A binder for this site on a bacterial DUF2267 domain-containing protein has a mixed surface to satisfy. The target's helices display aromatic and aliphatic side chains beside charged and polar ones, and covering the first kind risks stripping water from the second. Every structure and outcome here comes from computation, and none has been measured in a lab.

The target sequence: MSATGLDVFDTTLHKTNAWLKELMEELGLHDRHDAYHALRATLHALRDRLPIEEIAQLGAQLPMLVRGFYYEGWDPTDTPLRDRRPEAFLALVAQEFPSDELIDPEPIARAVFRVLARRVSEGEIEDVKHVLPAGIREFWP

The starting 64-residue minibinder: HSSSSSREEFIEELEREFARAAAEQIRNGLFDEEDVELLQEAFREAVKWYLALGDDDDDDDDDQ

Modelled complex:
């Protein structure tokens, strides 16, 4: 194929920026790196609560760069995690931030879920919410 | 097949193309120069995942 390589990468750069910019606005962040960490941490915690088929279906709707870090570190033999408590989910979100940083993971998760709800098809979001424990489902808009 | 050398060349070409696209968007103000490391890390993770999962899905797509 001789398509220009810039079109594909240009598209994912614009989409990734749009996701990070929305998340920065949702959380009042001024550093794109903080939004990146918030998005990555929440996507990992969400991914690890989903059955394998739903992980793949959600991943297919993420921009290329976002899909890459969504899958980073995934252990398919240990998914989905069994602890249904929302506190355990939020602990996973917090775990990906530096241990010397006090963060509140709930606003982070809620903001990421709002971005997902705007960017991913309504049907896929409903499928994701349907398979989640009720306490975690409550973080969705 | 003995495509590991060809794969490395393909990855290097993708990285060069991505670096050009990222540099252009930094010049356009979409990202700052401080974002270069984040973008490179995100791209490296994307390539690593696709290579680990689905070589077969990518081979016939060059459609054609």
């Amino acid at each position: 194929m001789s398509a220009t390589g810039l079109d594909v990468f240009d598209t994912t750069l614009h989409k990734t920026n749009a996701w990070l910019k929305e998340l920065m606005e949702e959380l009042g962040l001024h550093d794109r790196h903080d939004a990146y960490h918030a998005l990555r941490a929440t996507l990992h915690a969400l991914r690890d609560r989903l059955p394998i088929e739903e992980i793949a279906q959600l991943g297919a709707q993420l921009p290329m760069l976002v899909r890459g870090f969504y899958y980073e570190g995934w252990d398919p033999t240990d998914t989905p995690l069994r602890d249904r408590r929302p506190e355990a989910f939020l602990a996973l979100v917090a775990q990906e931030f530096p241990s010397d940083e006090l963060i509140d993971p709930e606003p982070i998760a809620r903001a990421v879920f709002r971005v997902l709800a705007r960017r991913v098809s309504e049907g896929e979001i409903e499928d994701v919410k349907h398979v989640l424990p009720a306490g975690i489902r409550e973080f969705w808009p | 097949h003995s495509s590991s050398s060809s794969r490395e060349e393909f990855i290097e070409e993708l990285e060069r193309e991505f670096a050009r696209a990222a540099a252009e968007q930094i010049r356009n103000g979409l990202f700052d120069e401080e974002d270069v490391e984040l973008l490179q890390e995100a791209f490296r993770e994307a390539v690593k995942w696709y290579l680990a999962l689905g070589d077969d899905d990518d081979d016939d797509d060059d459609d054609q």

The binder meets the site with two helices and their connecting loop. Its first helix lies against target Phe9 and Leu13, its loop reaches target Asn17 and Arg32, and its second helix runs past target Tyr36, Met64, Leu65 and Tyr71. Substitutions are always in the binder, and the contact partners named are always the target's.

The first design combines A22L, where alanine grazes target Leu13, with L38I, where leucine rests against His33 and Tyr36. Predicted affinity rises sharply. Leu22 settles onto target Leu13, while Ile38 keeps Tyr36 and trades His33 for Phe69. Better hydrophobic burial is the likely reason, though neither substitution can take sole credit. Both carry forward into the working design.

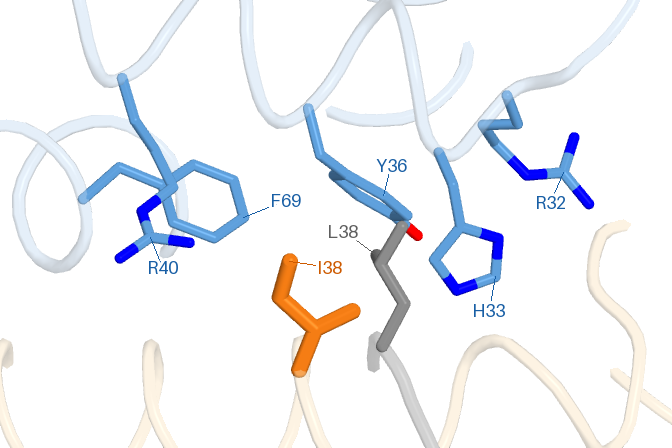
L38I near target His33, Tyr36 and Phe69, with the old side chain gray, the new one orange and target residues blue. Dashes in these pictures mark polar contacts in a single prediction; the text goes by what most predictions agree on, which may be fewer bonds.

Next come D32S, D35T, A42S and L53Y. Both aspartates form salt bridges with target Arg32, Ala42 touches Leu65 and Phe69, and Leu53 touches Tyr71. With these changes, engagement is expected to be severely impaired. No reliable bound arrangement emerges, possibly because two charge pairs disappear as a hydroxyl enters a nonpolar contact.

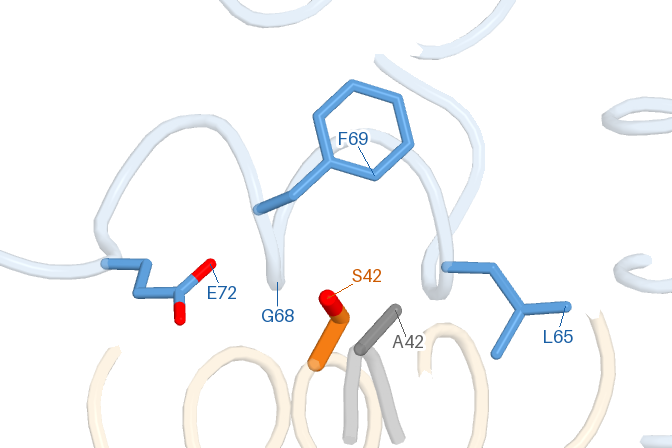
A42S beside target Leu65, Gly68 and Phe69.

L14T and A21V alter first-helix residues that skim target Phe9. They accompany F31W, whose original ring meets Leu13, Asn17 and Arg32, and L39F, at a contact with Tyr36. Placed in the working design, they shift predicted binding far downward. Trp31 keeps the old partners and Phe39 reaches Leu13, Thr16, Leu65 and Phe69, but binder Leu30 loses its packing. These contacts do not readily explain so large a drop.

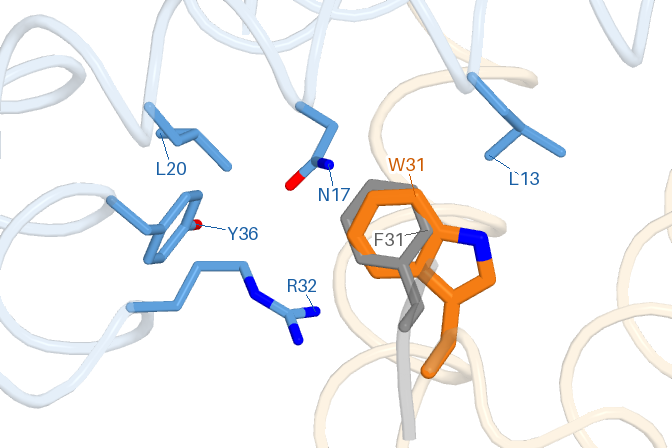
F31W among target Leu13, Asn17, Leu20 and Arg32.

Another design puts A21V and L22I where the binder faces target Leu13, D32Y at a salt bridge to Arg32, and I38K against Tyr36 and Phe69. Computed affinity falls steeply, and the binder's placement becomes uncertain. Putting a charge against aromatic rings while removing a salt bridge could be costly.

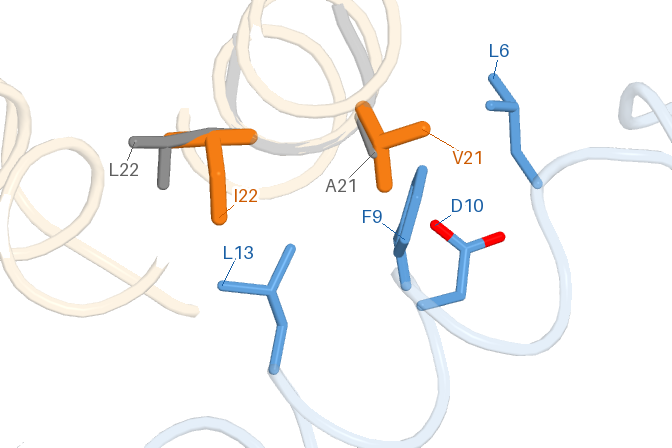
A21V and L22I laid onto the earlier pose, near target Phe9 and Leu13.

F31W returns at the loop's contact with target Leu13, Asn17 and Arg32, now with E41R, which replaces a glutamate close to the like-charged target Glu72. Engagement is predicted to be preserved. Trp31 adds Thr16 and Leu20, and Arg41 lies against Glu72, but binder Leu30 again loses its contacts. Gains and losses may cancel, and neither substitution is kept.

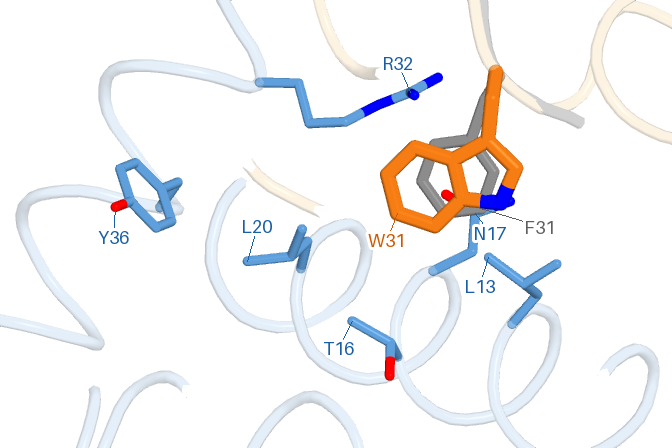
F31W with target Leu13, Thr16, Asn17, Leu20 and Arg32.

F18Y and F43Y each add a hydroxyl to a ring touching target Phe9 and Leu65, with Phe18 also meeting Leu13 and Phe43 meeting Met64. Together they shift modelled binding very unfavorably, leaving no dependable complex. A buried hydroxyl needs a hydrogen-bond partner, which this greasy patch probably fails to offer at one or both positions.

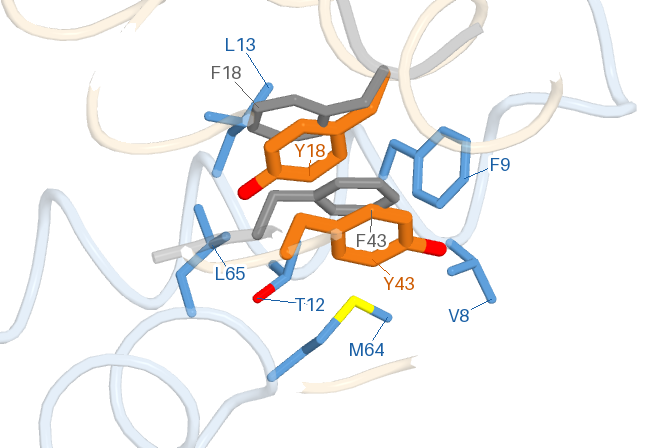
F18Y and F43Y superimposed on the earlier pose, by target Phe9, Leu13, Met64 and Leu65.

F31M replaces the loop ring lying on target Leu13, Asn17 and Arg32, while E34D shortens a residue whose backbone hydrogen-bonds to His33. Predicted affinity drops far below the working design's. The new contacts are unclear, but flexible methionine may be a poor stand-in for a flat ring, and aspartate could also unsettle the second helix.

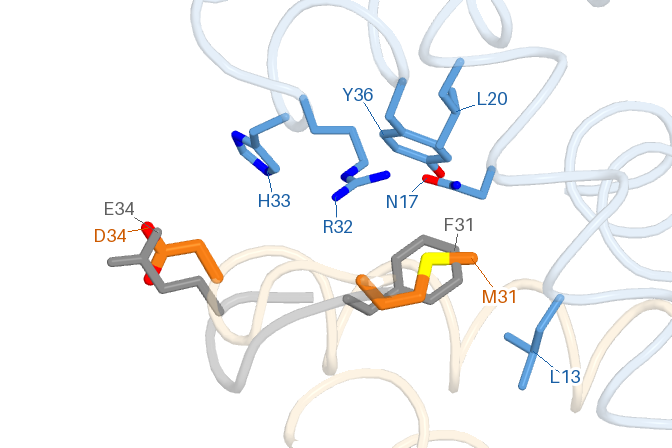
F31M and E34D near target Leu13, Asn17, Arg32 and His33.

L30E and F31W change neighboring loop residues that share target Leu13 and Asn17, with Leu30 also touching His14. If the binder takes on both, its computed engagement holds about steady. Glu30 hydrogen-bonds through its backbone to Asn17 and Arg32, and Trp31 extends to Thr16 and Leu20, perhaps just repaying the leucine's lost packing. The working design stays as it is.

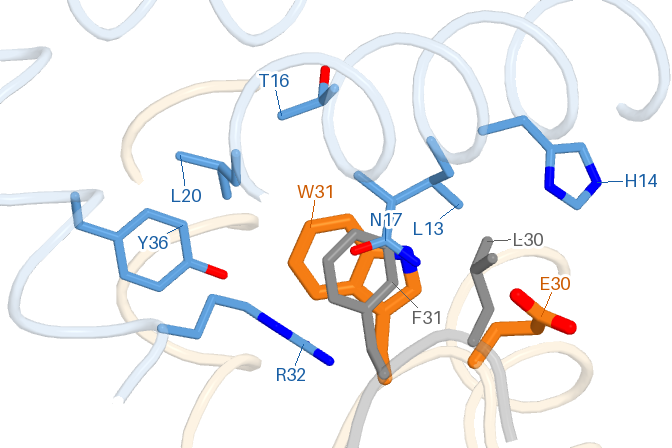
L30E and F31W beside target Leu13, His14, Asn17 and Arg32.

E17Q, F18H and F43Y all alter residues touching target Phe9, and L39A trims a contact with Tyr36. The set moves predicted binding strongly for the worse, with no trustworthy docking. More polar rings and a smaller aliphatic side chain plausibly weaken the hydrophobic face.

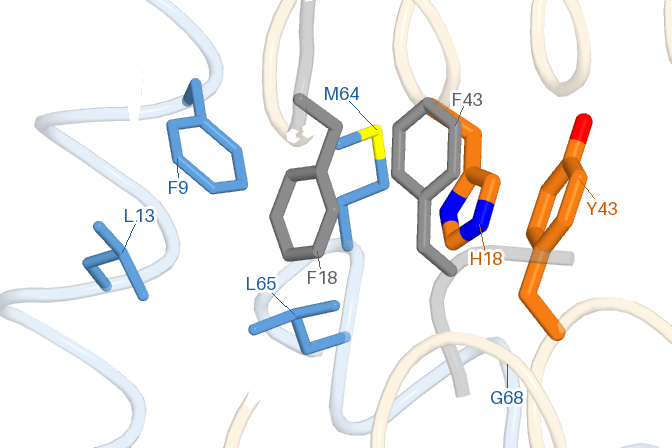
F18H and F43Y around target Phe9, Leu13, Met64 and Leu65.

The next design carries L14M at a glancing contact with target Phe9, L30I against Leu13, His14 and Asn17, D32K at an Arg32 salt bridge, and I38K against Tyr36 and Phe69. Modelled affinity falls a long way, and the interface is left undefined. Lys32 may repel the target's arginine, while Lys38 would bring charge into an aromatic contact.

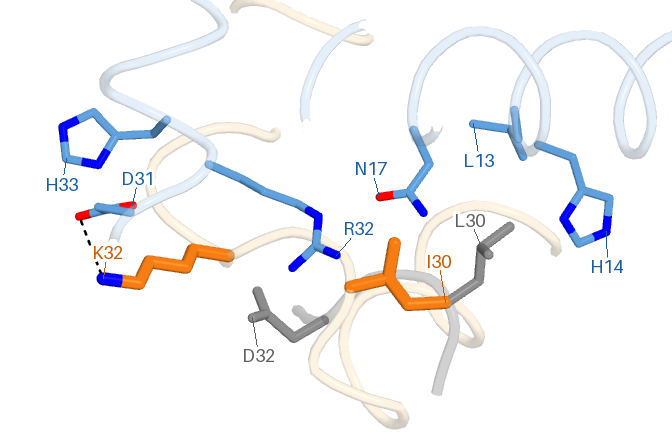
L30I and D32K near target His14, Asn17 and Arg32.

Q25H, at a first-helix glutamine resting on target Leu13, is paired with F31W, at the ring that shares that leucine. Engagement is expected to remain much the same. His25 hydrogen-bonds to Asp10 and adds His14, and Trp31 hydrogen-bonds to the backbone of Leu13. Binder Leu30 loses its packing once more, which may offset these gains, and the pair is not adopted.

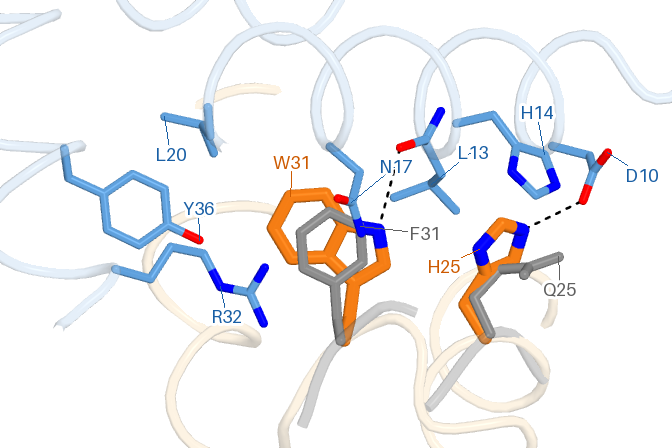
Q25H and F31W with target Asp10, Leu13, His14 and Asn17.

A21S and A46R replace two alanines, one brushing target Leu6, Phe9, Asp10 and Leu13, the other set against Met64. In the working design, they push computed binding sharply down. No convincing complex forms, perhaps because a long, charged arginine cannot fit where a methyl group sat.

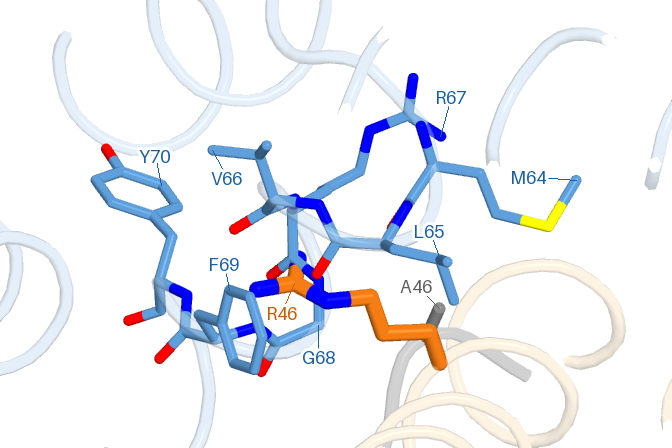
A46R laid onto the earlier pose, beside target Met64, Arg67 and Gly68.

F43R and A46P change second-helix residues that both touch target Met64, with Phe43 also covering Phe9 and Leu65. Predicted affinity plunges, and the binder has no clear position. Arginine puts charge on a nonpolar patch and proline interrupts helical hydrogen bonding, so either could be responsible.

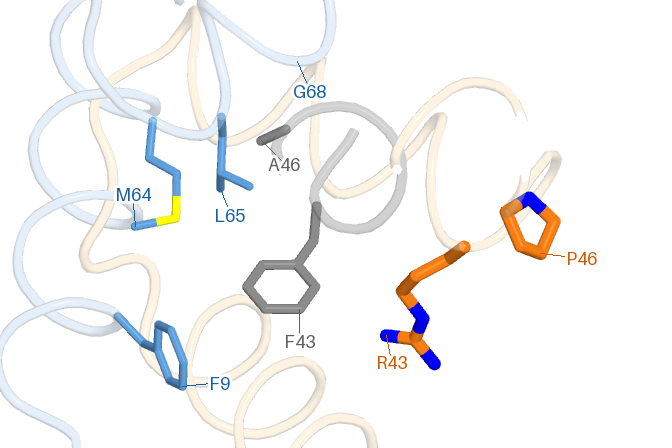
F43R and A46P overlaid on the earlier pose, near target Phe9, Met64 and Leu65.

Another design has L14I at the edge of target Phe9, F31M at the ring on Leu13, Asn17 and Arg32, E41P near Glu72, and A46F against Met64. With all four, modelled engagement is badly impaired and the contacts cannot be read reliably. A lost ring, a mid-helix proline and crowding at binder position 46 are all plausible causes.

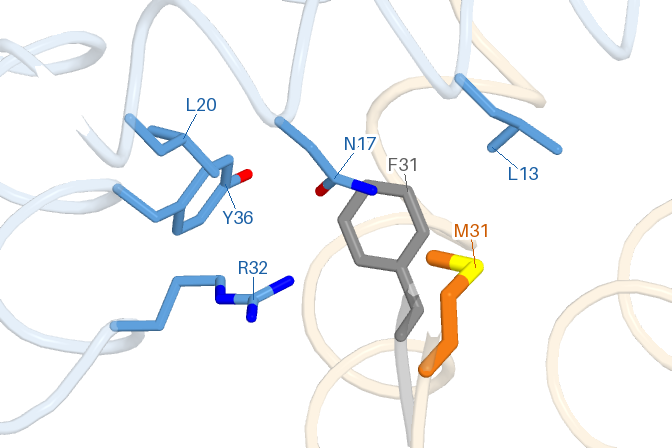
F31M among target Leu13, Asn17 and Arg32.

F18I and Q25E alter residues lying on target Leu13, E41N removes a charge near Glu72, and A42V enlarges the alanine against Leu65 and Phe69. They shift predicted binding steeply downward, with no settled geometry. Isoleucine may not cover what the ring did, and valine may be too bulky for the alanine's space.

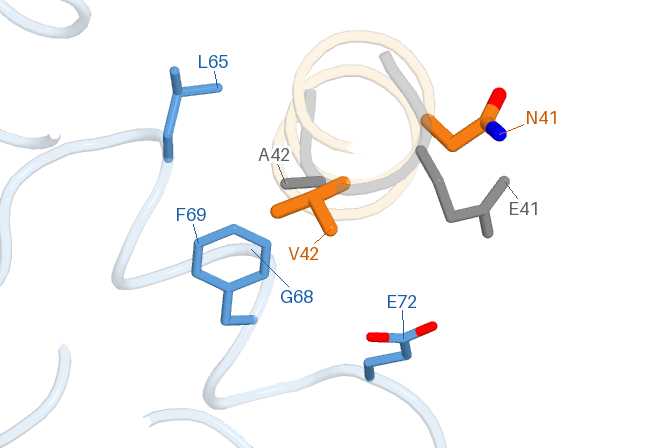
E41N and A42V placed on the earlier pose, by target Leu65, Phe69 and Glu72.

E17M changes a contact with target Phe9, F31Q the ring on Leu13, Asn17 and Arg32, E34T a residue backbone-bonded to His33, and I38W the contact with Tyr36 and Phe69. Computed affinity falls heavily. There is no credible complex to inspect, but the result fits the other designs that strip the ring from binder position 31.

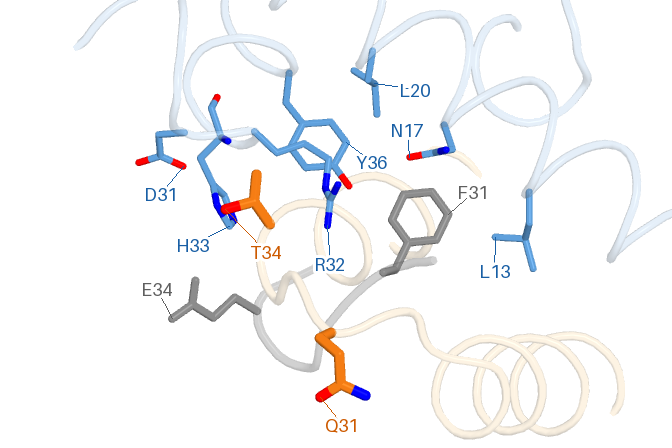
F31Q and E34T laid onto the earlier pose, near target Asn17, Arg32 and His33.

A21Q and L30I sit at residues bordering target Leu13. They come with D35L, at the aspartate bonded to Arg32 and Tyr36, and L53I, at a contact with Tyr71. A binder carrying these is predicted to engage far less well, and its orientation is unresolved. Losing the polar bonds of Asp35 is one reasonable suspect.

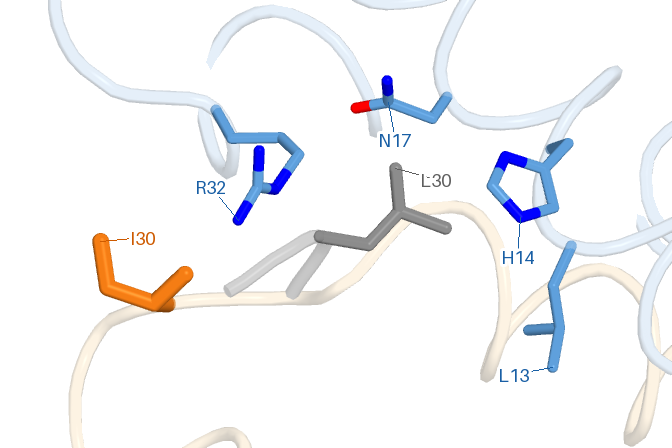
L30I superimposed on the earlier pose, beside target Leu13, His14 and Asn17.

Q25H, L30E and F31W, all at residues touching target Leu13, now join E45T, where glutamate lies against Gly68 and Glu72. Placed in the working design, they shift predicted binding favorably. His25 hydrogen-bonds to Asp10, the Glu30 backbone to Asn17 and Arg32, and Trp31 to the Leu13 backbone, while Thr45 adds Tyr71. The first three made little difference in their earlier pairings, so the gain may come from combining them, from removing a negative charge beside target Glu72, or from both. All four carry forward.

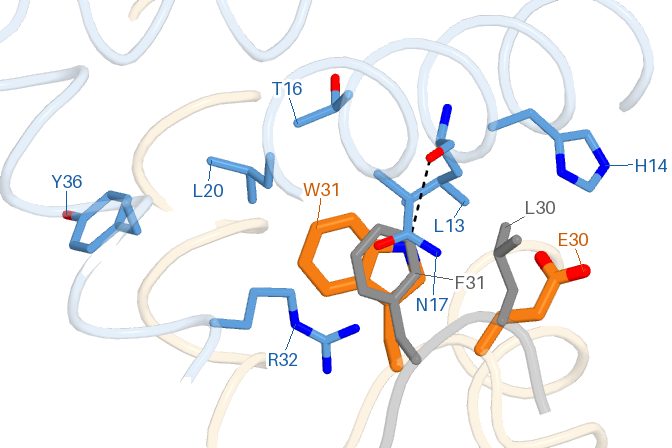
L30E and F31W with target Leu13, Thr16, Asn17, Leu20 and Arg32.

On this new working design, F18R replaces the ring on target Phe9, Leu13 and Leu65, H25R the partner of Asp10, E30D the residue bonded to Asn17 and Arg32, and E34K a contact with His33. Predicted affinity falls dramatically, and no well-defined interface remains. Arginine in the hydrophobic patch is a likely contributor, though it is not tested alone.

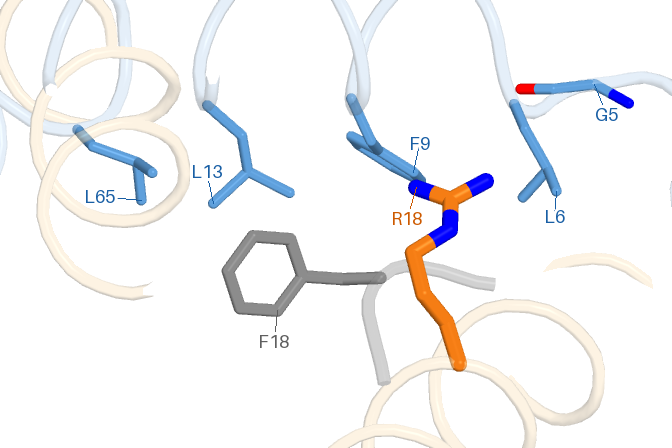
F18R overlaid on the earlier pose, near target Phe9, Leu13 and Leu65.

The best design overall therefore carries A22L, Q25H, L30E, F31W, L38I and E45T. It is predicted to bind far better than the start, with a confidently modelled interface.

Its sequence: HSSSSSREEFIEELEREFARALAEHIRNGEWDEEDVEILQEAFRTAVKWYLALGDDDDDDDDDQ

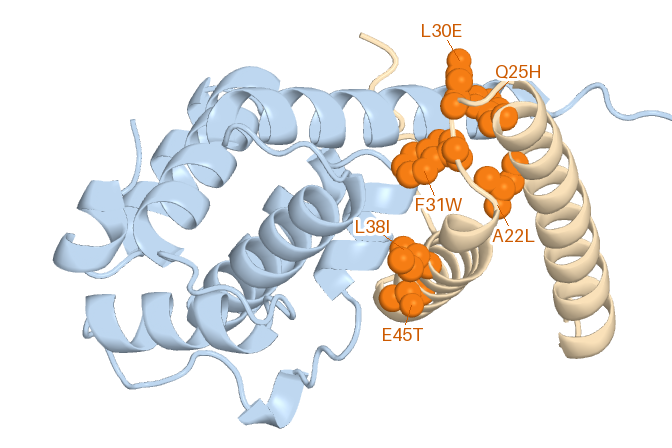
The final complex, with the target pale blue, the binder pale orange and side chains that differ from the start as orange spheres.

For this target, the predictions favor a nonpolar center: binder Phe18 and Phe43 over the patch formed by target Phe9, Leu13, Met64 and Leu65. They favor aliphatic side chains at binder positions 22 and 38, the latter against target Tyr36 and Phe69, and small alanines at 42 and 46. Farther along, binder Thr45, Trp49 and Leu53 gather around target Tyr71.

In the loop, binder position 31 does best with an aromatic ring, with tryptophan coming out ahead only alongside His25, Glu30 and Thr45. Polar partners complete the rim, with binder His25 meeting target Asp10, and binder Asp32 and Asp35 pairing with target Arg32. Because substitutions always came in groups, the cautions are inferences, but the predictions argue against charge or hydroxyls in the nonpolar center, bulk at those two alanines, proline in the second helix, and loss of the loop's ring or the acids facing target Arg32.